# Substitutions in a minibinder against a macro domain-containing protein

The starting design is a 63-residue minibinder with three helices. Modelling finds no reliable way to seat it on its target, a macro domain-containing protein, so it begins without a defined interface.

Target sequence: MNKIHYLKGDAVYPQARGNIIITHICNDIGVWGRGFVIALSARWMAPEIEFLIWRKEGNDFSLGNVQFVKVTPTITVANMIAQHDIISKNGVPPIRYEALEECLEKTAQKAVELEASIHMPRIGCGFAGGSWKTIEDIILKTIISKNIEVYVYDL

Starting binder: MAKKLEELYQEFRRLVKEENYKEALKIHKEYRELFPKVPKSERNDEDLIQFNEAAKRVKRLIE

The two are predicted to dock like this:
Amino acid sequence: MNKIHYLKGDAVYPQARGNIIITHICNDIGVWGRGFVIALSARWMAPEIEFLIWRKEGNDFSLGNVQFVKVTPTITVANMIAQHDIISKNGVPPIRYEALEECLEKTAQKAVELEASIHMPRIGCGFAGGSWKTIEDIILKTIISKNIEVYVYDL
Amino acid sequence: MAKKLEELYQEFRRLVKEENYKEALKIHKEYRELFPKVPKSERNDEDLIQFNEAAKRVKRLIE
């Protein structure tokens, strides 16, 4: 039974061999401006550009959906739409746990297809306002249950 | 120069965010023309490949 591996580092420089999916949370309003996405854009052009195009085309640009962007022969970035807006409203944080679960199920299915490990920052804990305990439980349910290796990176 | 390549990429990003796709494609053309003039040790072929693919998608948005 695999478990979540907690590492010190940046998820944009994954510390595993083989095929890799780097996953992170995006908002449903199409903003790519702060947090982990800065590190992604500093390393690769495609994840941001493809996200902006997805927003413009609008097909399935909504909570619970995932866009997969290949950035090297072995690394794919998953843009998961799992937060509503970029700020809290009426005491409700941006995170949408049900959408995150849907996104992680789709990401896990992709990881099975690619025989890839999944790598991420502490998703959902910053401006998205999420509880890591809740998010960790979702990861265990969706990804670890499929015997996929997961790495979580703390800077 | 590698710094100029980065500046062109940042301008492309800005133009795409503004939905100014025709001008973004002009920046892509400038990038393609500059790329081979930058020493190989200061550039990344994968960046060019990814930028070309992004430009193809942008072209579809204006067709």
């Amino acid at each position: 039974m695999n478990k979540i591996h907690y590492l010190k580092g940046d998820a944009v420089y994954p510390q595993a061999r083989g095929n890799i999916i780097i996953t992170h949370i995006c908002n449903d309003i199409g903003v790519w401006g702060r947090g982990f996405v800065i590190a992604l854009s500093a390393r690769w052009m495609a994840p941001e550009i493809e996200f902006l195009i997805w927003r413009k085309e609008g097909n399935d640009f909504s909570l619970g959906n995932v866009q997969f962007v290949k950035v090297t022969p072995t690394i794919t970035v998953a843009n998961m739409i799992a937060q509503h807006d970029i700020i809290s409203k009426n005491g409700v944080p941006p995170i949408r746990y049900e959408a995150l679960e849907e996104c992680l199920e789709k990401t896990a299915q992709k990881a099975v297809e690619l025989e890839a490990s999944i790598h991420m920052p502490r998703i959902g804990c910053g401006f998205a306002g999420g509880s890591w305990k809740t998010i960790e439980d979702i990861i265990l349910k969706t990804i670890i249950s499929k015997n996929i290796e997961v790495y979580v990176y703390d800077l | 120069m590698a710094k100029k390549l980065e500046e062109l990429y940042q301008e492309f990003r800005r133009l795409v965010k503004e939905e100014n796709y025709k001008e973004a494609l002009k920046i892509h053309k400038e990038y393609r023309e500059l790329f081979p003039k930058v020493p190989k040790s200061e550039r990344n072929d994968e960046d060019l490949i990814q930028f070309n693919e992004a430009a193809k998608r942008v072209k579809r948005l204006i067709e």

Every structure and binding verdict here is computed, not measured. Each mutant is built from, and compared with, the best design so far, called the reference. Substitutions always refer to the binder.

## The binder's first and third helices

The first mutant combines Q50I, R57D and V58F in helix 3, where the unplaced reference offers no contacts to inspect. Predicted affinity goes down. The mutant has no dependable placement either, so contacts cannot explain the decline, and the starting design remains the reference.

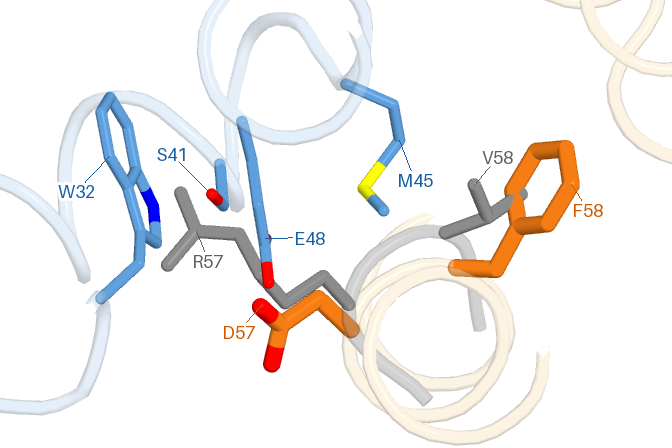
R57D and V58F near target Trp32, Ser41, Met45 and Glu48, with the old binder laid onto the new pose; old side chains are gray, new ones orange and target residues blue. Here and below, any dashes link polar atoms that lie close in one sampled model; the description keeps to bonds found in a majority of the models.

V58N puts a polar amide in place of binder Val58, which has no known partner on the target. The predicted effect on binding is detrimental. The complex stays uncertain. Asparagine is generally a poor helix former, but nothing here establishes that as the cause.

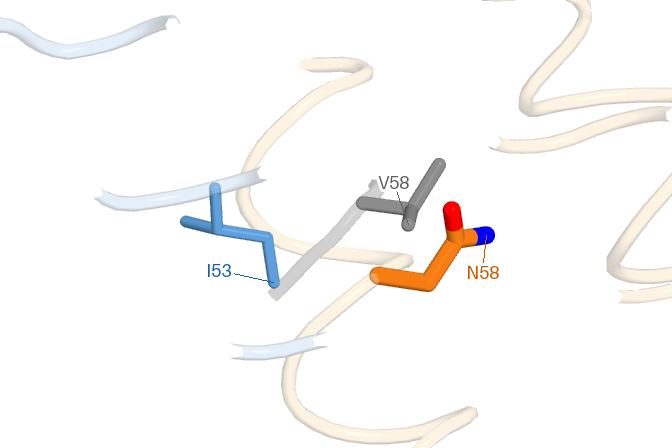
V58N, shown with target Ile53.

K17E reverses the charge of binder Lys17 in helix 1, again with no established contact. Relative to the reference, it is likely to weaken binding. Glu17 cannot be located reliably against the target, so the result has no structural explanation, and lysine stays.

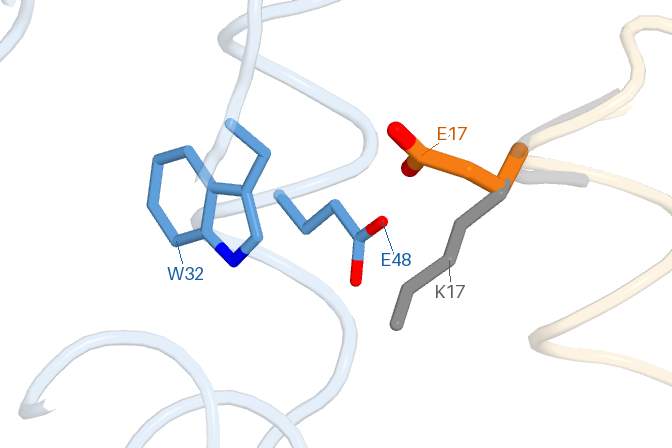
K17E with target Trp32 and Glu48, the old binder laid onto the new pose.

F12W, E19V and D47G enlarge a ring in helix 1, remove a loop charge and put glycine into helix 3. None of the original residues has an assignable contact. The combination is worth a look because it is predicted to impair binding. No settled placement emerges, and the three effects cannot be separated.

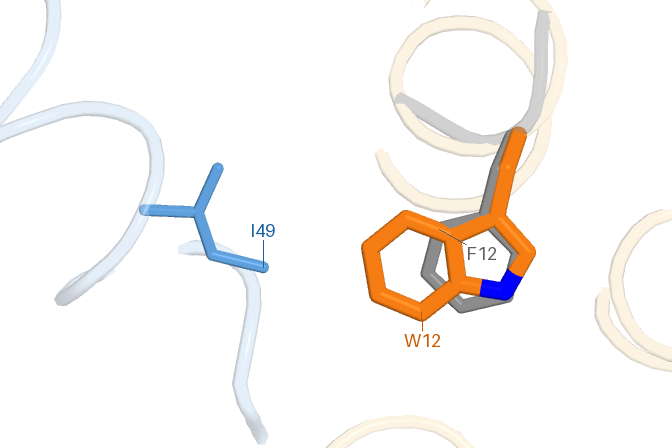
F12W beside target Ile49.

E53Q exchanges an acid for an amide of similar size in helix 3, where binder Glu53 has no defined partner. The predicted binding call is a gain, and this mutant becomes the reference. The binder now has an interpretable placement, yet Gln53 makes no lasting contact with the target. Shedding a negative charge may ease the approach, though the contacts do not show why it helps.

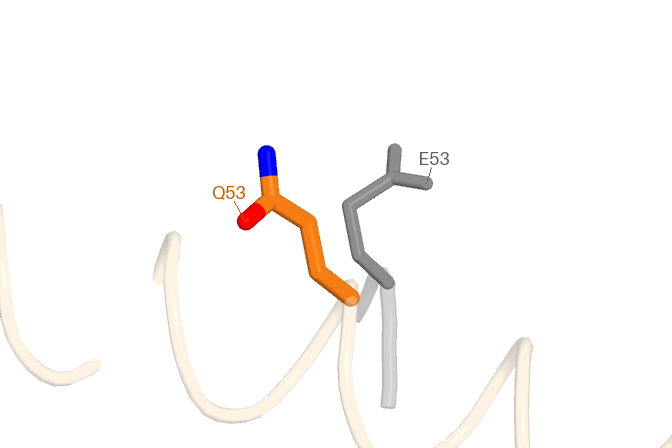
E53Q, with no target residue close enough to be drawn.

## The surface around target Met45

Q50D replaces binder Gln50, a helix 3 residue that hydrogen-bonds to the backbone of target Met45. Predicted affinity falls sharply. The binder loses its reliable placement. In this background, the shorter, charged side chain may be unable to take over glutamine's role, and the substitution is set aside.

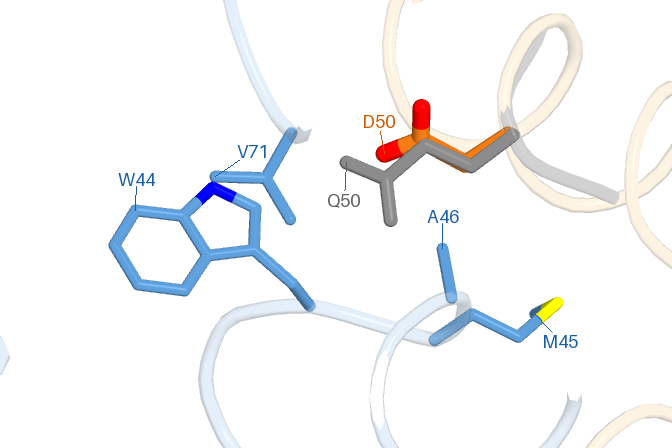
Q50D with target Trp44, Met45, Ala46 and Val71, the mutant laid onto the earlier design's pose.

The next mutant carries F12L, V16I and L61Y. In helix 1, binder Phe12 rests on target Ile49 and binder Val16 on target Leu52, while binder Leu61 in helix 3 lies against target Ile53, Lys56 and Glu57. The modelled effect on binding is strongly detrimental. The placement becomes uncertain again. Reshaping several hydrophobic contacts at once may spoil the fit, but no single substitution can be blamed.

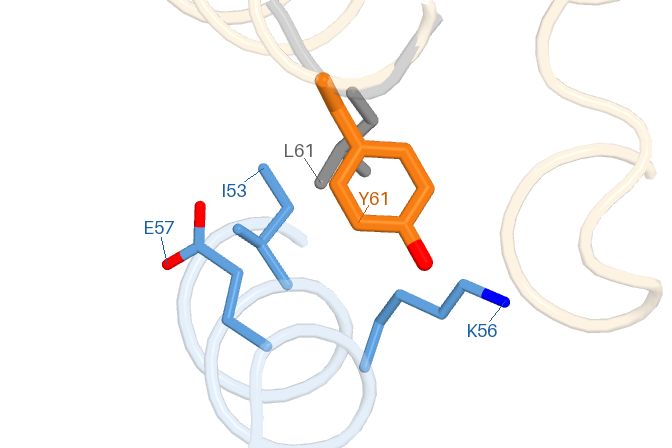
L61Y with target Ile53, Lys56 and Glu57, the mutant laid onto the earlier design's pose.

Y9R, I49F and Q50D are made together. Binder Tyr9 in helix 1 leans on target Met45, binder Ile49 in helix 3 has no persistent partner, and binder Gln50 has its hydrogen bond to the Met45 backbone. Relative to the reference, the set is likely to be highly beneficial for binding, and all three are carried forward.

Binder Arg9 keeps the contact with target Met45, and binder Phe49 spreads across target Lys70, Val71, Thr72 and Pro73. Binder Asp50 nestles against target Trp44 and Met45 and hydrogen-bonds to the backbone of Met45 and Ala46. Binder Phe12 and Arg13 also reach Met45, and Arg13 bonds to the backbone of target Ser41, while binder Val16 leaves target Leu52.

Q50D alone is a predicted loss, so its companions matter. One reading is that the new ring steadies helix 3 where the aspartate can accept bonds from backbone NH groups, although Arg9 may also contribute.

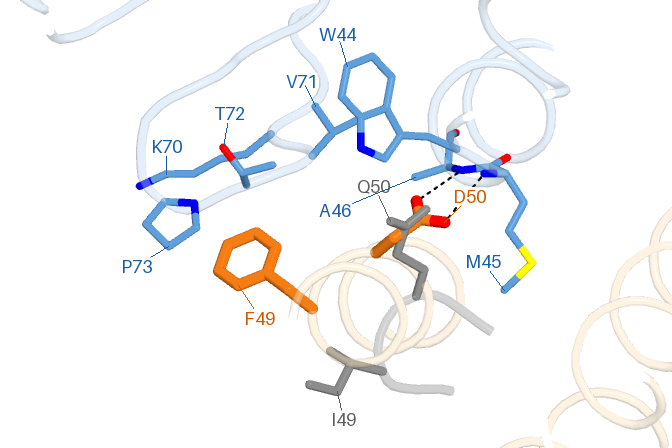
Q50D and I49F with target Trp44, Met45, Ala46 and the stretch from Lys70 to Pro73.

R13K, N44S and F51T come next. Binder Arg13 bonds to the target Ser41 backbone, touches Met45 and forms a salt bridge with Glu48. The binder's loop residue Asn44 has no regular contact, and its Phe51 in helix 3 rests on target Met45. This mutant merits attention for a predicted improvement in binding, and it becomes the reference.

Binder Lys13 retains the target Met45 and Glu48 contacts but not the Ser41 bond. Binder Ser44 remains unengaged, and Thr51 only grazes Met45. Elsewhere, binder Gln53 gains a hydrogen bond to the target Lys70 backbone, binder Ala54 meets Met45, and binder Phe12 leaves target Ile49. Smaller side chains may let helix 3 settle more closely, but the credit belongs to the group.

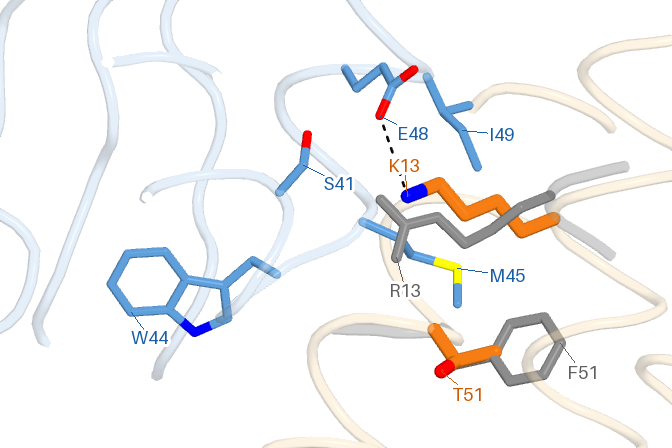
R13K and F51T with target Ser41, Trp44, Met45, Glu48 and Ile49.

## Polar contacts of helix 3 and the loop after helix 1

Q53W puts a bulky indole in place of binder Gln53, the amide bonded to the target Lys70 backbone. The computed binding call is a large loss. That bond disappears, and binder Trp53 merely brushes target Ala46 and Glu50. Taken with E53Q, this suggests that the position suits a neutral, flexible polar group better than an acid or a large ring.

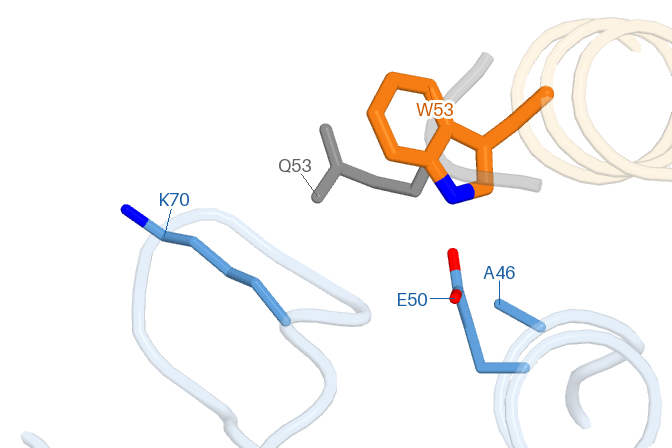
Q53W with target Ala46, Glu50 and Lys70.

E19D, E46P and A54G alter separate parts of the interface. The binder's loop residue Glu19 lies against target Lys56 and forms a salt bridge with it. In helix 3, binder Glu46 pairs with target Arg43, hydrogen-bonds to Trp44 and touches Trp44 and Thr72, while binder Ala54 fits against target Met45, Ala46 and Ile49. Predicted affinity drops steeply. No trustworthy placement survives. Proline and glycine remove contacting groups and may loosen the helix, and aspartate has less reach than glutamate, so any of them could contribute.

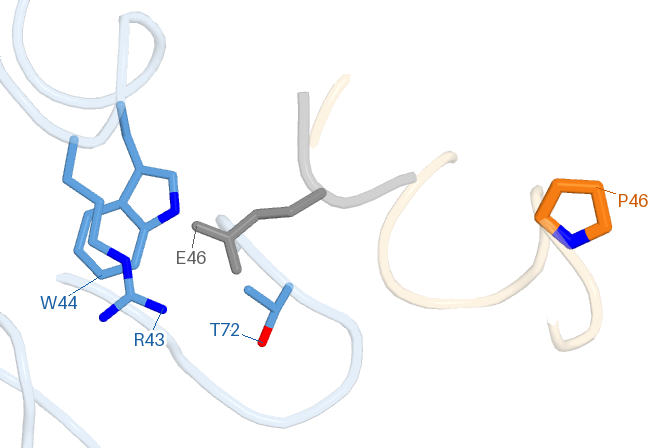
E46P with target Arg43, Trp44 and Thr72, the mutant laid onto the earlier design's pose.

E19K, E46F and D50H replace three binder acids: Glu19, paired with target Lys56; Glu46, paired with target Arg43; and Asp50, bonded to the backbone of target Met45 and Ala46. Their expected effect on binding is severely detrimental. The binder sits differently, with its Lys19 now bridging to target Glu48 and its Phe46 and His50 finding no stable partners. The acids probably help to fix the orientation, and the new salt bridge does not make up for them.

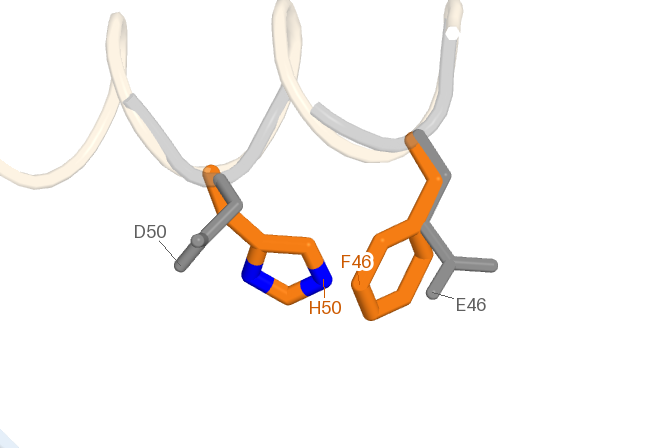
D50H and E46F, with the old binder laid onto the new pose and no target residue close enough to be drawn.

Another mutant combines E19F, E46D and T51V. Binder Glu19 and Glu46 hold their salt bridges with target Lys56 and Arg43, and binder Thr51 skims target Met45. Against the reference, the set is likely to be very harmful to binding.

Binder Phe19 still touches target Lys56 but cannot pair with its charge, and binder Asp46 scarcely reaches target Arg43. Binder Val51 does settle onto target Met45. However, binder Tyr21 leaves target Lys56, binder Ala54 leaves target Ala46, and binder Gln53 loses its backbone bond. The lost salt bridges plausibly outweigh the added packing, and keeping a charge may not suffice if the side chain is too short.

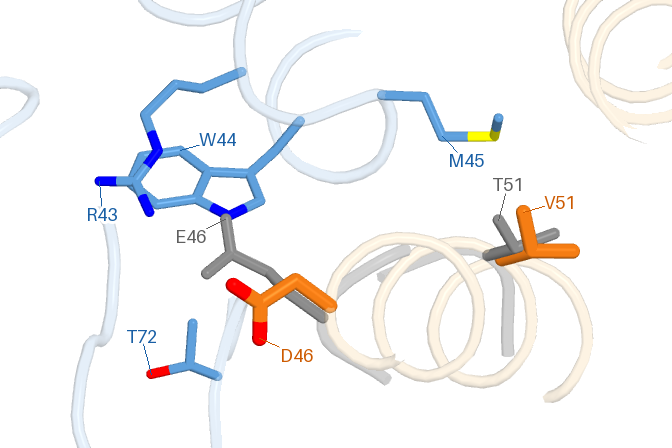
E46D and T51V with target Arg43, Trp44, Met45 and Thr72.

## Target Glu50, Lys56 and Glu57

E19N, Y21I and R57V are tested together. Binder Glu19 and Tyr21, the latter in helix 2, both contact target Lys56. Binder Arg57 in helix 3 lies along target Glu50 and Ile53 and forms salt bridges with Glu50 and Glu57. The mutant is instructive because it is predicted to impair binding greatly.

Binder Asn19 offers target Lys56 a neutral hydrogen bond, binder Ile21 has no consistent contact, and binder Val57 keeps the packing without the charge pairing. Binder Arg60 picks up target Glu57, but binder Leu61 loses it, and the Gln53 backbone bond goes too. Weaker charge complementarity is a likely cause, though the substitutions are not separated.

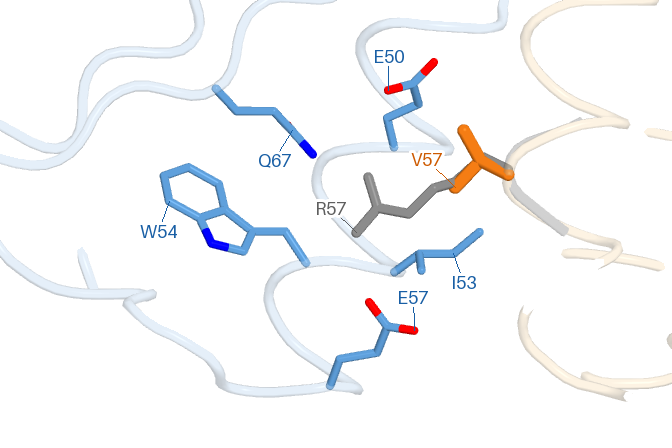
R57V with target Glu50, Ile53, Trp54, Glu57 and Gln67.

R57W changes only binder Arg57, the partner of target Glu50, Ile53 and Glu57. The predicted call is a major loss of binding. Binder Trp57 touches and hydrogen-bonds to target Glu50, but the salt bridges and the Ile53 contact vanish, as does the bond from binder Gln53 to target Lys70. This acidic patch appears to need a positive charge, for which bulk and a hydrogen bond are poor replacements.

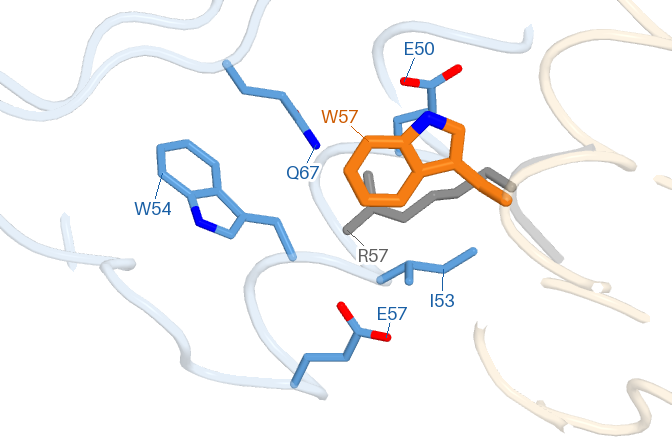
R57W with target Glu50, Ile53, Trp54, Glu57 and Gln67.

R9K, F49L and R57E replace binder Arg9, which rests on target Met45; binder Phe49, which covers target Lys70 to Pro73; and binder Arg57, which bridges the target's acids. Modelled affinity is far lower.

Binder Lys9 keeps its contact, and binder Leu49 keeps all but target Lys70. Binder Glu57 still packs against target Glu50 and Ile53, but its charge now faces the like charges of target Glu50 and Glu57. Binder Gln53 shifts from the target Lys70 backbone to Ala46 and Glu50, and binder Arg60 pairs with target Glu57. Repulsion fits the other results at position 57, although the smaller side chain at 49 may also cost something.

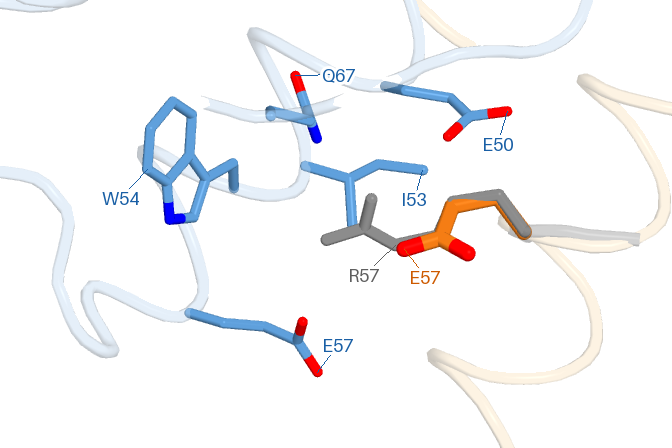
R57E with target Glu50, Ile53, Trp54, Glu57 and Gln67.

E19K, now alone, reverses the charge of binder Glu19, the salt-bridge partner of target Lys56. The predicted effect on binding is strongly unfavorable. Binder Lys19 finds no lasting partner, binder Tyr21 parts from target Lys56, and binder Gln53 again loses its backbone bond. The glutamate probably pins this edge of the interface, whereas a lysine would be repelled by the target's own.

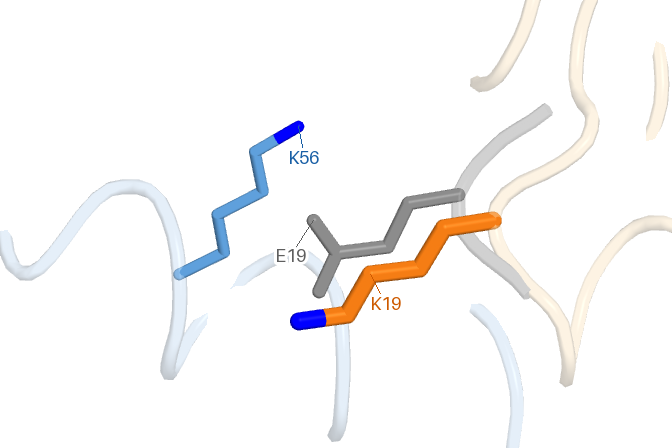
E19K beside target Lys56.

## Helix 1 at target Met45

F12V shrinks binder Phe12, whose ring lies on target Met45. Relative to the reference, it is likely to be highly detrimental to binding. Binder Val12 hardly reaches the methionine, and a new contact there from binder Thr51 does not compensate. Valine is probably too short to cover this side chain, and its branched shape is also less suited to a helix.

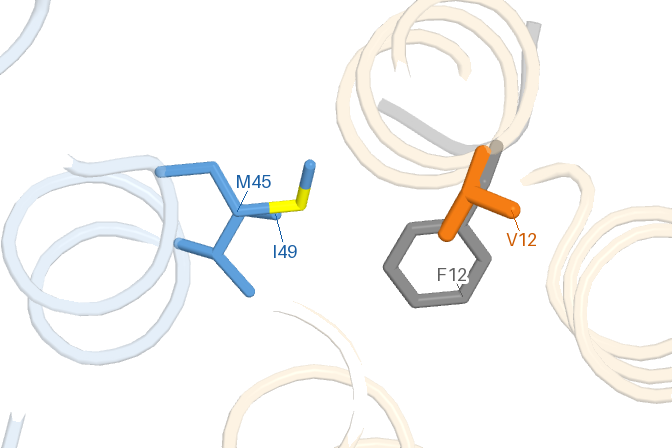
F12V with target Met45 and Ile49.

## What the target wants from a binder

The best design overall carries Y9R, R13K, N44S, I49F, Q50D, F51T and E53Q. It is predicted to bind far better than the starting design, and its interface is modelled with confidence.

Final binder: MAKKLEELRQEFKRLVKEENYKEALKIHKEYRELFPKVPKSERSDEDLFDTNQAAKRVKRLIE

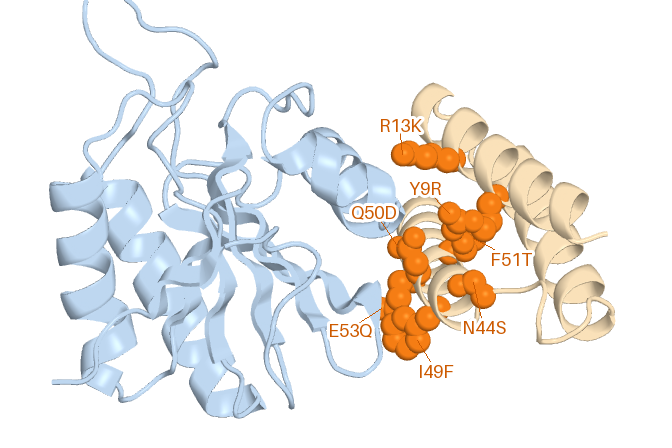
The whole final complex, with the target pale blue, the binder pale orange and the side chains that differ from the start as orange spheres.

The predictions favor a binder that surrounds target Met45. Binder Phe12 supplies a ring, Arg9 and Lys13 their long carbon chains, and Ala54 a small methyl group. Further packing comes from binder Phe49 across target Lys70 to Pro73, binder Val16 on target Ile49, binder Tyr21 on target Lys56 and binder Leu61 on target Ile53 and Glu57.

Around this core, they favor matched charges with enough reach. Binder Glu19 and Glu46 meet target Lys56 and Arg43, binder Lys13 and Lys17 meet target Glu48, and binder Arg57 meets target Glu50 and Glu57. The target's backbone provides hydrogen bonds for a neutral amide at binder position 53 and for an aspartate at 50, the latter favored only in the company of Arg9 and Phe49.

Single substitutions give the clearest predicted warnings: avoid reversing the charge at binder position 17 or 19, putting tryptophan at 53 or 57, shrinking Phe12 to valine, or placing asparagine at 58. Combined mutants argue less directly against shortening or replacing binder Glu46 and against putting proline or glycine into helix 3.